Target, a bacterial polymerase nucleotidyl transferase domain-containing protein: MAVKTLHTKDEILKLLEENREQIKEFGVSKLGLFGSYAKNEQTEESDMDFLVLFDEGQKNYDNLFHTAEYLESLFGCEVDVLTDKSISSWLKPYIDEHIVYVEFND

Starting binder, a nanobody (VHH): QVQLQESGGGLVQAGGSLRLSCAASGTDLSRYVVGWYRQAPGKERELVAGILTRTTTIYADSVKSRFTISRDNAKNTVYLQMNSLKPEDTAVYYCAAVTTGVGYYEYWGQGTQVTVSS

In silico complex, binder last:
Amino acid sequence: MAVKTLHTKDEILKLLEENREQIKEFGVSKLGLFGSYAKNEQTEESDMDFLVLFDEGQKNYDNLFHTAEYLESLFGCEVDVLTDKSISSWLKPYIDEHIVYVEFND
Amino acid sequence: QVQLQESGGGLVQAGGSLRLSCAASGTDLSRYVVGWYRQAPGKERELVAGILTRTTTIYADSVKSRFTISRDNAKNTVYLQMNSLKPEDTAVYYCAAVTTGVGYYEYWGQGTQVTVSS
Repeated sequence: MAVKTLHTKDEILKLLEENREQIKEFGVSKLGLFGSYAKNEQTEESDMDFLVLFDEGQKNYDNLFHTAEYLESLFGCEVDVLTDKSISSWLKPYIDEHIVYVEFND
Repeated sequence: QVQLQESGGGLVQAGGSLRLSCAASGTDLSRYVVGWYRQAPGKERELVAGILTRTTTIYADSVKSRFTISRDNAKNTVYLQMNSLKPEDTAVYYCAAVTTGVGYYEYWGQGTQVTVSS
């Protein structure tokens, strides 16, 4: 049985930065890590949660799907992605409390 | 047509428990951010609990450790287990679902009354 690697928040942010050029190819302008991994409370059952923001005109199902697929391959675990449309004003403060962003625009 | 139907409300004494259900038809709830909200007379609607992703849930501070949100994908139903109920939990409870993709769809149930007597 292979043991799943539990990435720390800092390892995730470093890997995102190291792989920024590939992520940018999907039209991604910014990723926000939230949920258990952002709080260093992850377990082997946790999904890695991201808020994905796209460059103008790049928000579509193909880019969202390929971003999620790439991140799953990069980290070797299941990834859930949300867009700004999935977050109501009632939910945003709860996400914003511990979210950590990586911006890809230079 | 997408419909959300809440059930499980009622009258209960302080310290008691209730389990609310939100059953969906016309769509698959696993594709949504699902939340429970409540509104007491004369007050604004507030978030109670939400399932944001498969493994991430959130709770309002006022209900942490007392309430648990969960889902049963086979029954296309989301639950709110409410323990240690207090009179201030008295409200109409609503289920709402918002899409997780690039489009935006927001659905609400009709609400179920919860009344907690002292």

The site runs from an acidic patch on the target (Asp47, Asp49, Glu78, Asp80), past Phe34, Leu82 and Ser86, to a hydrophobic stretch (Trp90, Leu91, Tyr94, Ile95). The binder's CDR2 covers the acids and shares the hydrophobic stretch with the framework, while CDR3 lies around target Ser86. Numbering is sequential along each chain, with no antibody scheme. Every structure and binding verdict here is computed, not measured. Each mutant is compared with the parent sequence, meaning the best design so far.

The first mutant is p.Leu52Tyr+p.Val98Ser. Binder Leu52 rests on target Leu91 and Ile95, and Val98 on target Ser86. Probably, the pair leaves the binder holding the target less tightly. No reliable pose emerges, so crowding by the larger tyrosine is only a guess.

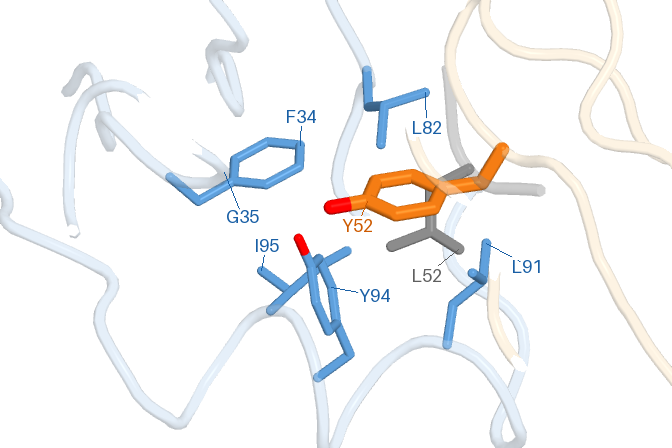
The p.Leu52Tyr swap near target Leu91, Tyr94 and Ile95, with the old side chain gray, the new one orange and target residues blue. Here and below, any dashes link polar atoms that lie close in one sampled model; the description keeps to bonds found in a majority of the models.

In CDR1, p.Val33Ile lengthens a side chain that only grazes target Leu82, Ser86 and Leu91. Predicted affinity is about level, and the parent stays. Isoleucine settles against those residues, but binder Arg45 loses contact with target Trp90, perhaps cancelling the benefit.

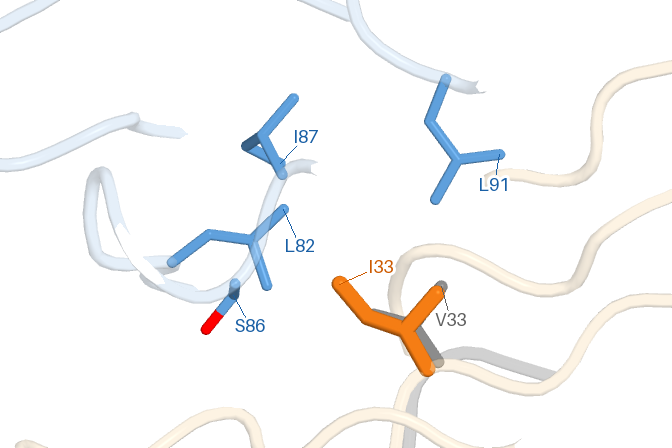
The p.Val33Ile swap with target Leu82, Ser86 and Leu91.

In CDR2, p.Thr56Tyr replaces a threonine that hydrogen-bonds to target Asp49. The modelled interface is plausibly more stable, and this becomes the parent sequence. The ring lies on target Phe34 and Gly35. Glycine leaves backbone exposed for a flat ring to cover, which seems worth more than the lost hydrogen bond.

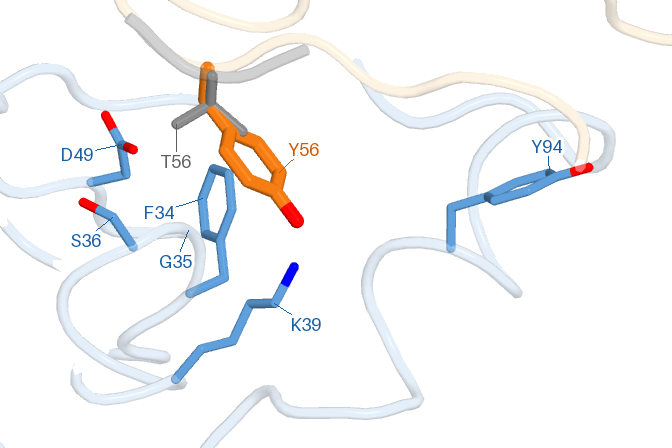
The p.Thr56Tyr swap with target Phe34, Gly35 and Asp49.

Next, p.Tyr56Phe+p.Glu106Trp alters that ring on target Phe34 and Gly35, plus a glutamate that brushes target Trp90. Computed against the parent, the outcome is negative for binding. Phenylalanine keeps the ring's contacts, and tryptophan meets target Ser88 and Trp90. Those contacts don't explain the loss, which could come from the missing hydroxyl or the added bulk.

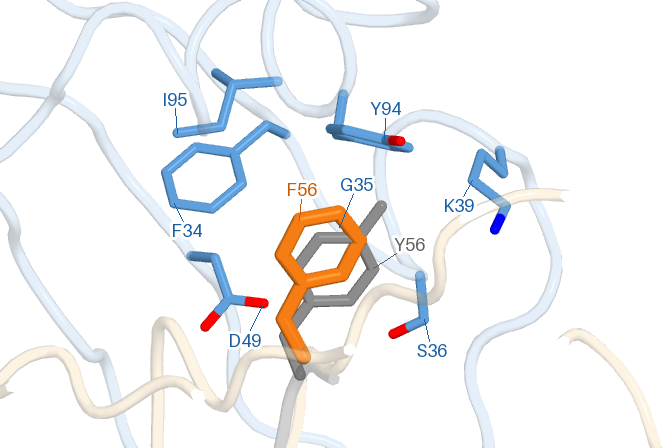
The p.Tyr56Phe swap with target Phe34, Gly35 and Lys39.

In p.Val33Ile+p.Val98Asn, the outgoing valines touch target Leu82 and Ser86, respectively. The pair is expected to raise affinity and is carried forward. Ile33 extends to target Ser86 and Leu91, while Asn98 hydrogen-bonds to the Ser86 backbone. Since Ile33 alone was neutral earlier, the amide may be what helps, though it is never tested alone.

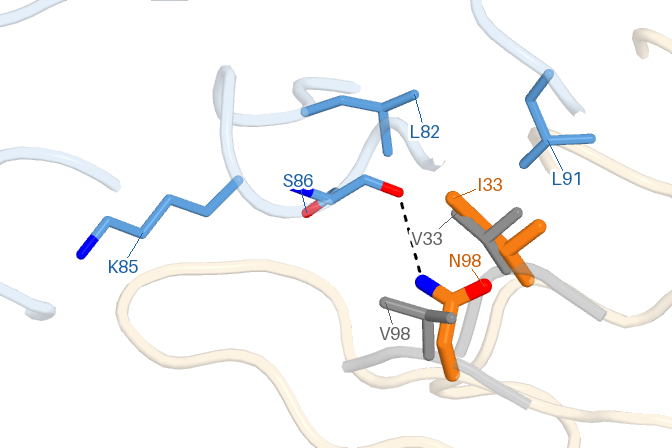
The p.Val33Ile+p.Val98Asn swaps with target Leu82, Ser86 and Leu91.

With p.Tyr56Thr+p.Thr99Ser, the binder gives up the ring on target Phe34 and Gly35 and trims a threonine that skims target Ser86. This mutant loses a great deal of predicted affinity. Thr56 regains its hydrogen bond to target Asp49, and the Ser99 backbone bonds to Ser86. Apparently these cannot replace the ring, although Ser99 may share the blame.

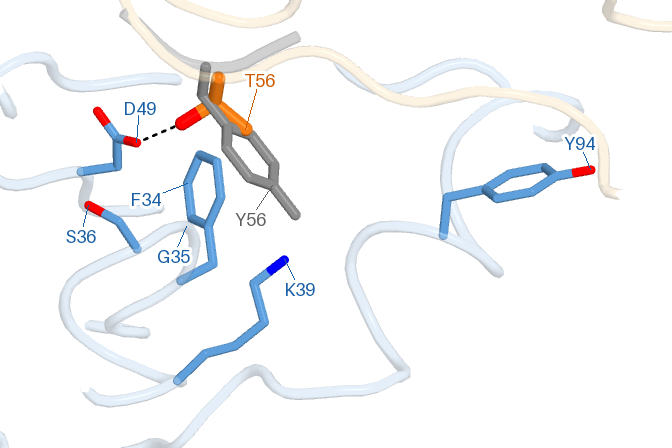
The p.Tyr56Thr swap with target Phe34, Gly35 and Asp49.

Then comes p.Thr53Glu+p.Tyr56Lys+p.Asn98Tyr. Binder Thr53 nestles among target Phe34, Asp49, Asp80 and Leu82, hydrogen-bonding to Asp49. Tyr56 covers target Phe34 and Gly35, and Asn98 bonds to target Ser86. The binder is predicted to hold far less tightly. There is no trustworthy pose, but a glutamate between aspartates invites repulsion.

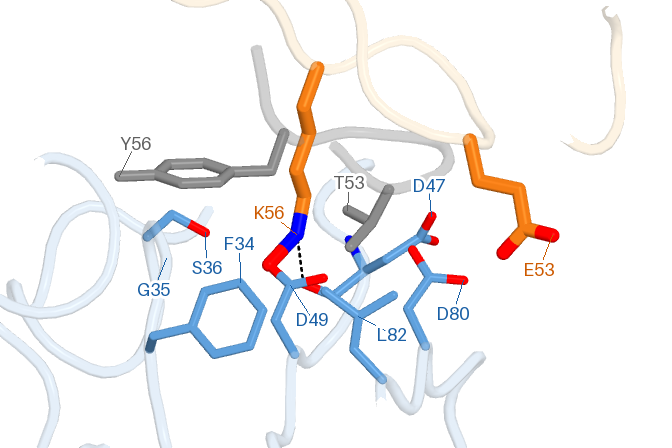
The p.Thr53Glu+p.Tyr56Lys swaps with target Phe34, Asp49 and Asp80.

In CDR3, p.Thr100Ile changes a residue leaning on target Leu82. The prediction is parity, so the parent stands. Isoleucine leans on the same leucine, suggesting that either branched side chain will do.

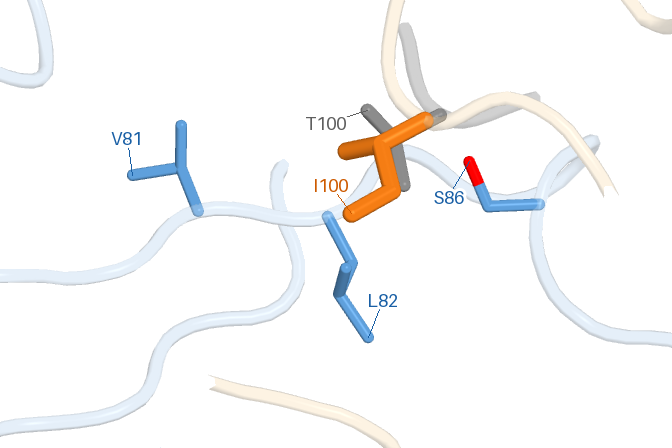
The p.Thr100Ile swap with target Val81, Leu82 and Ser86.

Now take p.Ile33Val+p.Thr53Val+p.Gly101Leu. Binder Ile33 contacts target Leu82, Ser86 and Leu91, Thr53 bonds to target Asp49, and the Gly101 backbone bonds to target Thr83. The modelled interface is plausibly much less stable. No dependable pose results. Valine lacks the hydroxyl that Asp49 accepts a bond from, and leucine may not fit where glycine did.

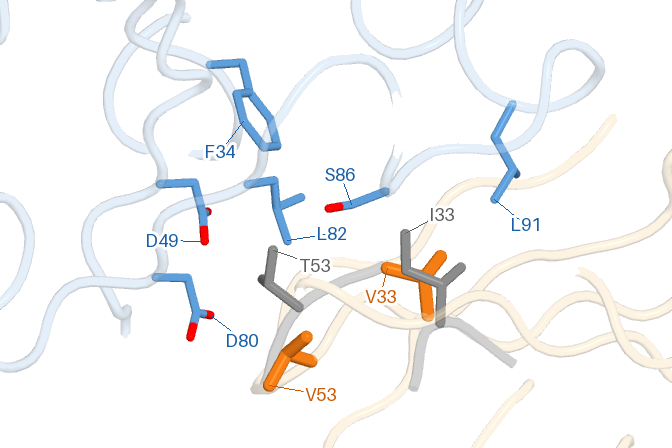
The p.Ile33Val+p.Thr53Val swaps with target Asp49, Leu82 and Leu91.

The p.Gly50Ser+p.Gly103Ile mutant replaces glycines that make no lasting target contact. The computed outcome is positive for binding, making this the parent sequence. Ser50 just reaches target Leu91, and Ile103 target Tyr61. Elsewhere, binder Arg45 gains a backbone bond to target Trp90, Tyr56 reaches target Lys39, and Ile58 meets Leu91. Binder Ile33 loses Leu91, and Arg54 its backbone bond to target Asp80. The benefit may be indirect, through stiffer or reseated loops.

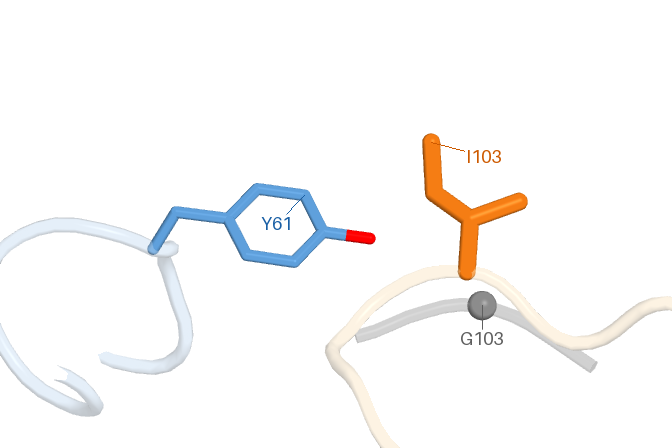
The p.Gly103Ile swap with target Tyr61.

In p.Tyr56Asn+p.Ile58Gln+p.Thr99Pro, the outgoing tyrosine covers target Phe34, Gly35 and Lys39, the isoleucine sits on target Leu91 and Tyr94, and the threonine grazes target Ser86. These swaps are expected to lower affinity sharply. The pose is unresolved, but polar amides probably suit those packing roles poorly, and proline could distort CDR3.

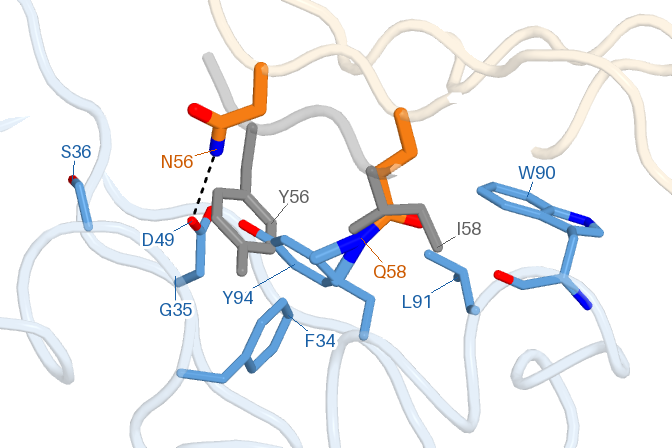
The p.Tyr56Asn+p.Ile58Gln swaps with target Phe34, Leu91 and Tyr94.

The p.Tyr56Leu+p.Tyr104Phe mutant changes the same Tyr56, along with a tyrosine lying on target Lys85 and Ser86. It loses predicted affinity. Leu56 keeps target Phe34 and Gly35 but misses Lys39, and Phe104 keeps only Lys85. Binder Leu47, Thr55 and Ile58 also shed contacts. The shorter side chains may simply cover too little.

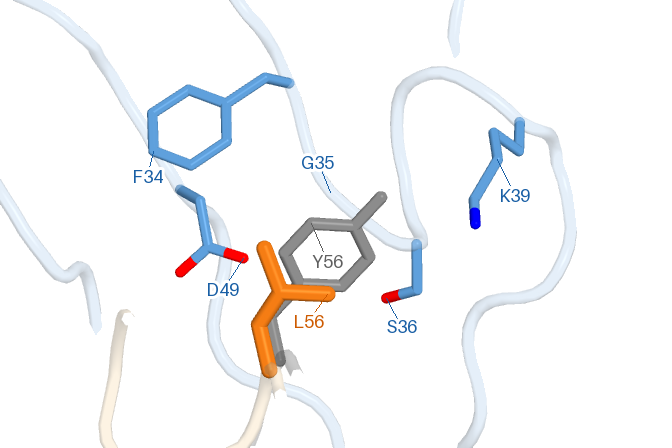
The p.Tyr56Leu swap with target Phe34, Gly35 and Lys39.

With p.Ile103Thr, the outgoing residue only brushes target Tyr61. Probably, the binder holds on about as tightly, and the parent is retained. Threonine's contact is equally faint, so hydrophobicity seems unimportant here.

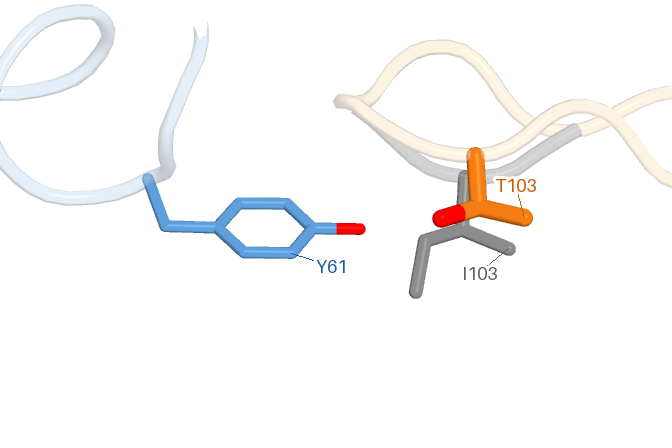
The p.Ile103Thr swap with target Tyr61.

In p.Asp28Ser+p.Thr99Ala, the aspartate has no regular partner and the threonine skims target Ser86. The prediction is an affinity loss. Ser28 and Ala99 behave like their predecessors, and binder Arg54 even recovers its backbone bond to target Asp80, so the contacts leave this unexplained.

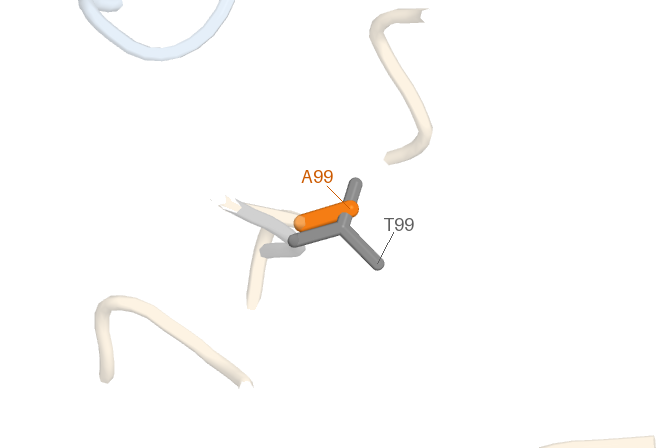
The p.Thr99Ala swap, with no target residue close enough to draw.

Next is p.Ile33Trp+p.Thr53Tyr+p.Gly101Arg. The old residues pack on target Leu82 and Ser86, bond to target Asp49, and bond to target Thr83, respectively. The modelled interface is plausibly far less stable. No credible pose is found, perhaps because large side chains overfill these close-fitting positions.

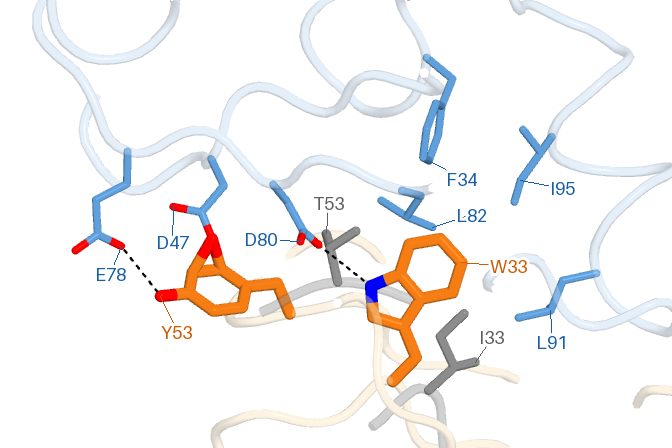
The p.Ile33Trp+p.Thr53Tyr swaps with target Phe34, Asp80 and Leu82.

Consider p.Ile58Val+p.Thr99Ala+p.Thr100Ile. Binder Ile58 touches target Leu91 and Tyr94, Thr99 grazes target Ser86, and Thr100 rests on target Leu82 while its backbone bonds to Ser86. The computed result favors binding, and all three swaps are kept. Val58 retains Tyr94 and Ile100 retains Leu82, while the backbone bonds to Ser86 now come from binder Ala99 and Gly101. Binder Arg54 regains its backbone bond to target Asp80, though Leu47, Thr53 and Tyr56 lose some packing. Better backbone alignment may explain the gain, but no single swap can claim it.

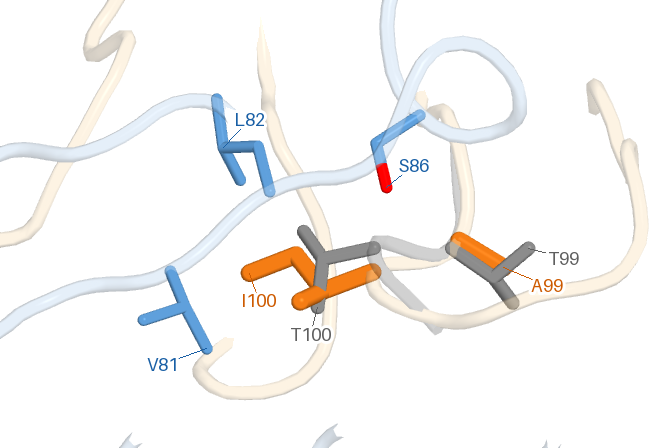
The p.Thr99Ala+p.Thr100Ile swaps with target Val81, Leu82 and Ser86.

The p.Arg54Lys swap replaces an arginine that salt-bridges target Asp47, Glu78 and Asp80 and hydrogen-bonds to the target's Val79 backbone. It is expected to lower affinity. Lysine keeps Glu78 and Asp80 but loses Asp47 and Val79. Charge alone seems insufficient, since arginine's broad guanidinium can span partners that an amine cannot.

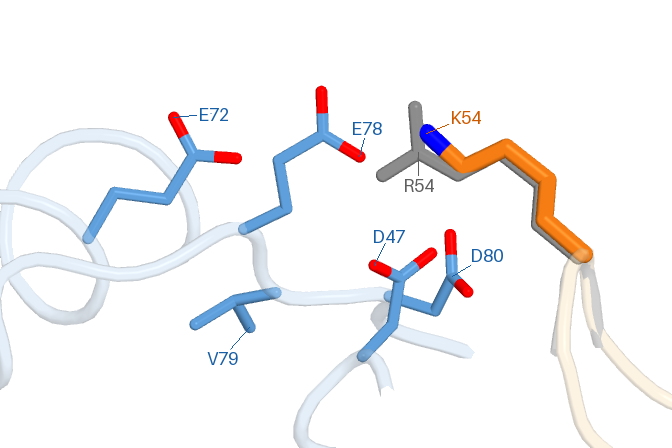
The p.Arg54Lys swap with target Asp47, Glu78, Val79 and Asp80.

In p.Arg54Lys+p.Tyr59Met+p.Glu106Arg, the same arginine goes, along with a tyrosine grazing target Tyr94 and a glutamate grazing target Ser88 and Trp90. The mutant loses much of its predicted affinity. Lys54 now bridges target Asp47 and Glu78 but misses Asp80. Met59 stays marginal, and Arg106 bonds to Ser88 and lies on Trp90. Binder Ala99 and Gly101 lose their bonds to target Ser86, which may deepen the cost of the lysine.

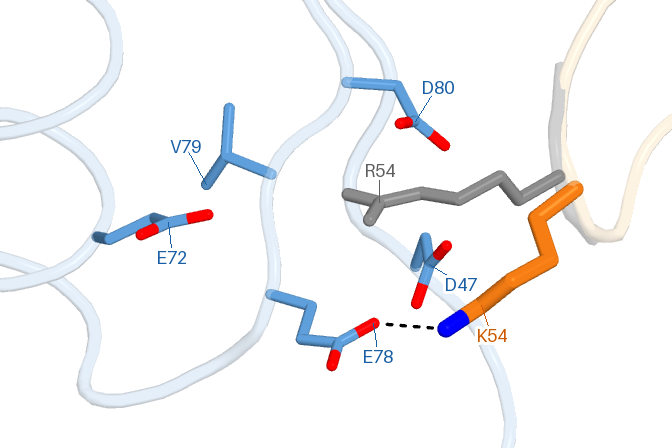
The p.Arg54Lys swap with target Asp47, Glu78 and Asp80.

With p.Thr53Arg+p.Arg54His, the binder changes both the threonine bonded to target Asp49 and the arginine spanning the neighboring acids. It is predicted to bind far less tightly. Arg53 bridges only target Asp80, while His54 hydrogen-bonds to target Asp47 and Asp80. Neither engages Asp49 or Glu78, so the arginine's exact placement seems to matter.

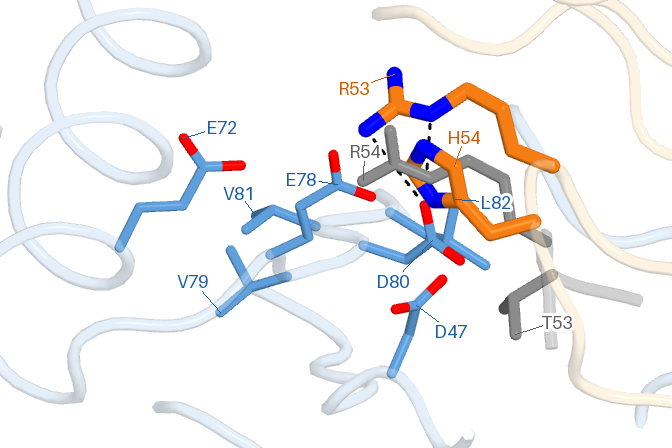
The p.Thr53Arg+p.Arg54His swaps with target Asp47, Glu78 and Asp80.

The best design overall carries p.Val33Ile+p.Gly50Ser+p.Thr56Tyr+p.Ile58Val+p.Val98Asn+p.Thr99Ala+p.Thr100Ile+p.Gly103Ile. It has a confidently modelled interface and is predicted to bind far better than the start.

Final sequence: QVQLQESGGGLVQAGGSLRLSCAASGTDLSRYIVGWYRQAPGKERELVASILTRTYTVYADSVKSRFTISRDNAKNTVYLQMNSLKPEDTAVYYCAANAIGVIYYEYWGQGTQVTVSS

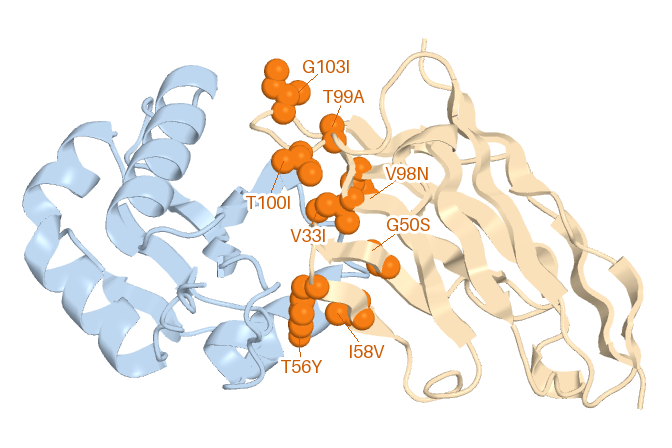
The whole final complex, with the target pale blue, the binder pale orange and side chains that differ from the start as orange spheres.

For this target, the predictions favor arginine at binder position 54 to span the acids, threonine at 53 to bond with target Asp49, and tyrosine at 56 over target Gly35, Ser36 and Lys39. The target's hydrophobic stretch suits aliphatic side chains at binder 47, 52 and 58, with framework Tyr37 and Trp108 against target Trp90. Around target Leu82 and Ser86, they favor modest branched residues at binder 33 and 100, and a CDR3 backbone free to hydrogen-bond through Ala99 and Gly101. Binder 103 accepts isoleucine or threonine.

They argue against replacing binder Arg54, even with lysine, or giving up Tyr56. Bulky or charged residues at binder 53 and 101 also look risky, although those were only tried alongside other swaps.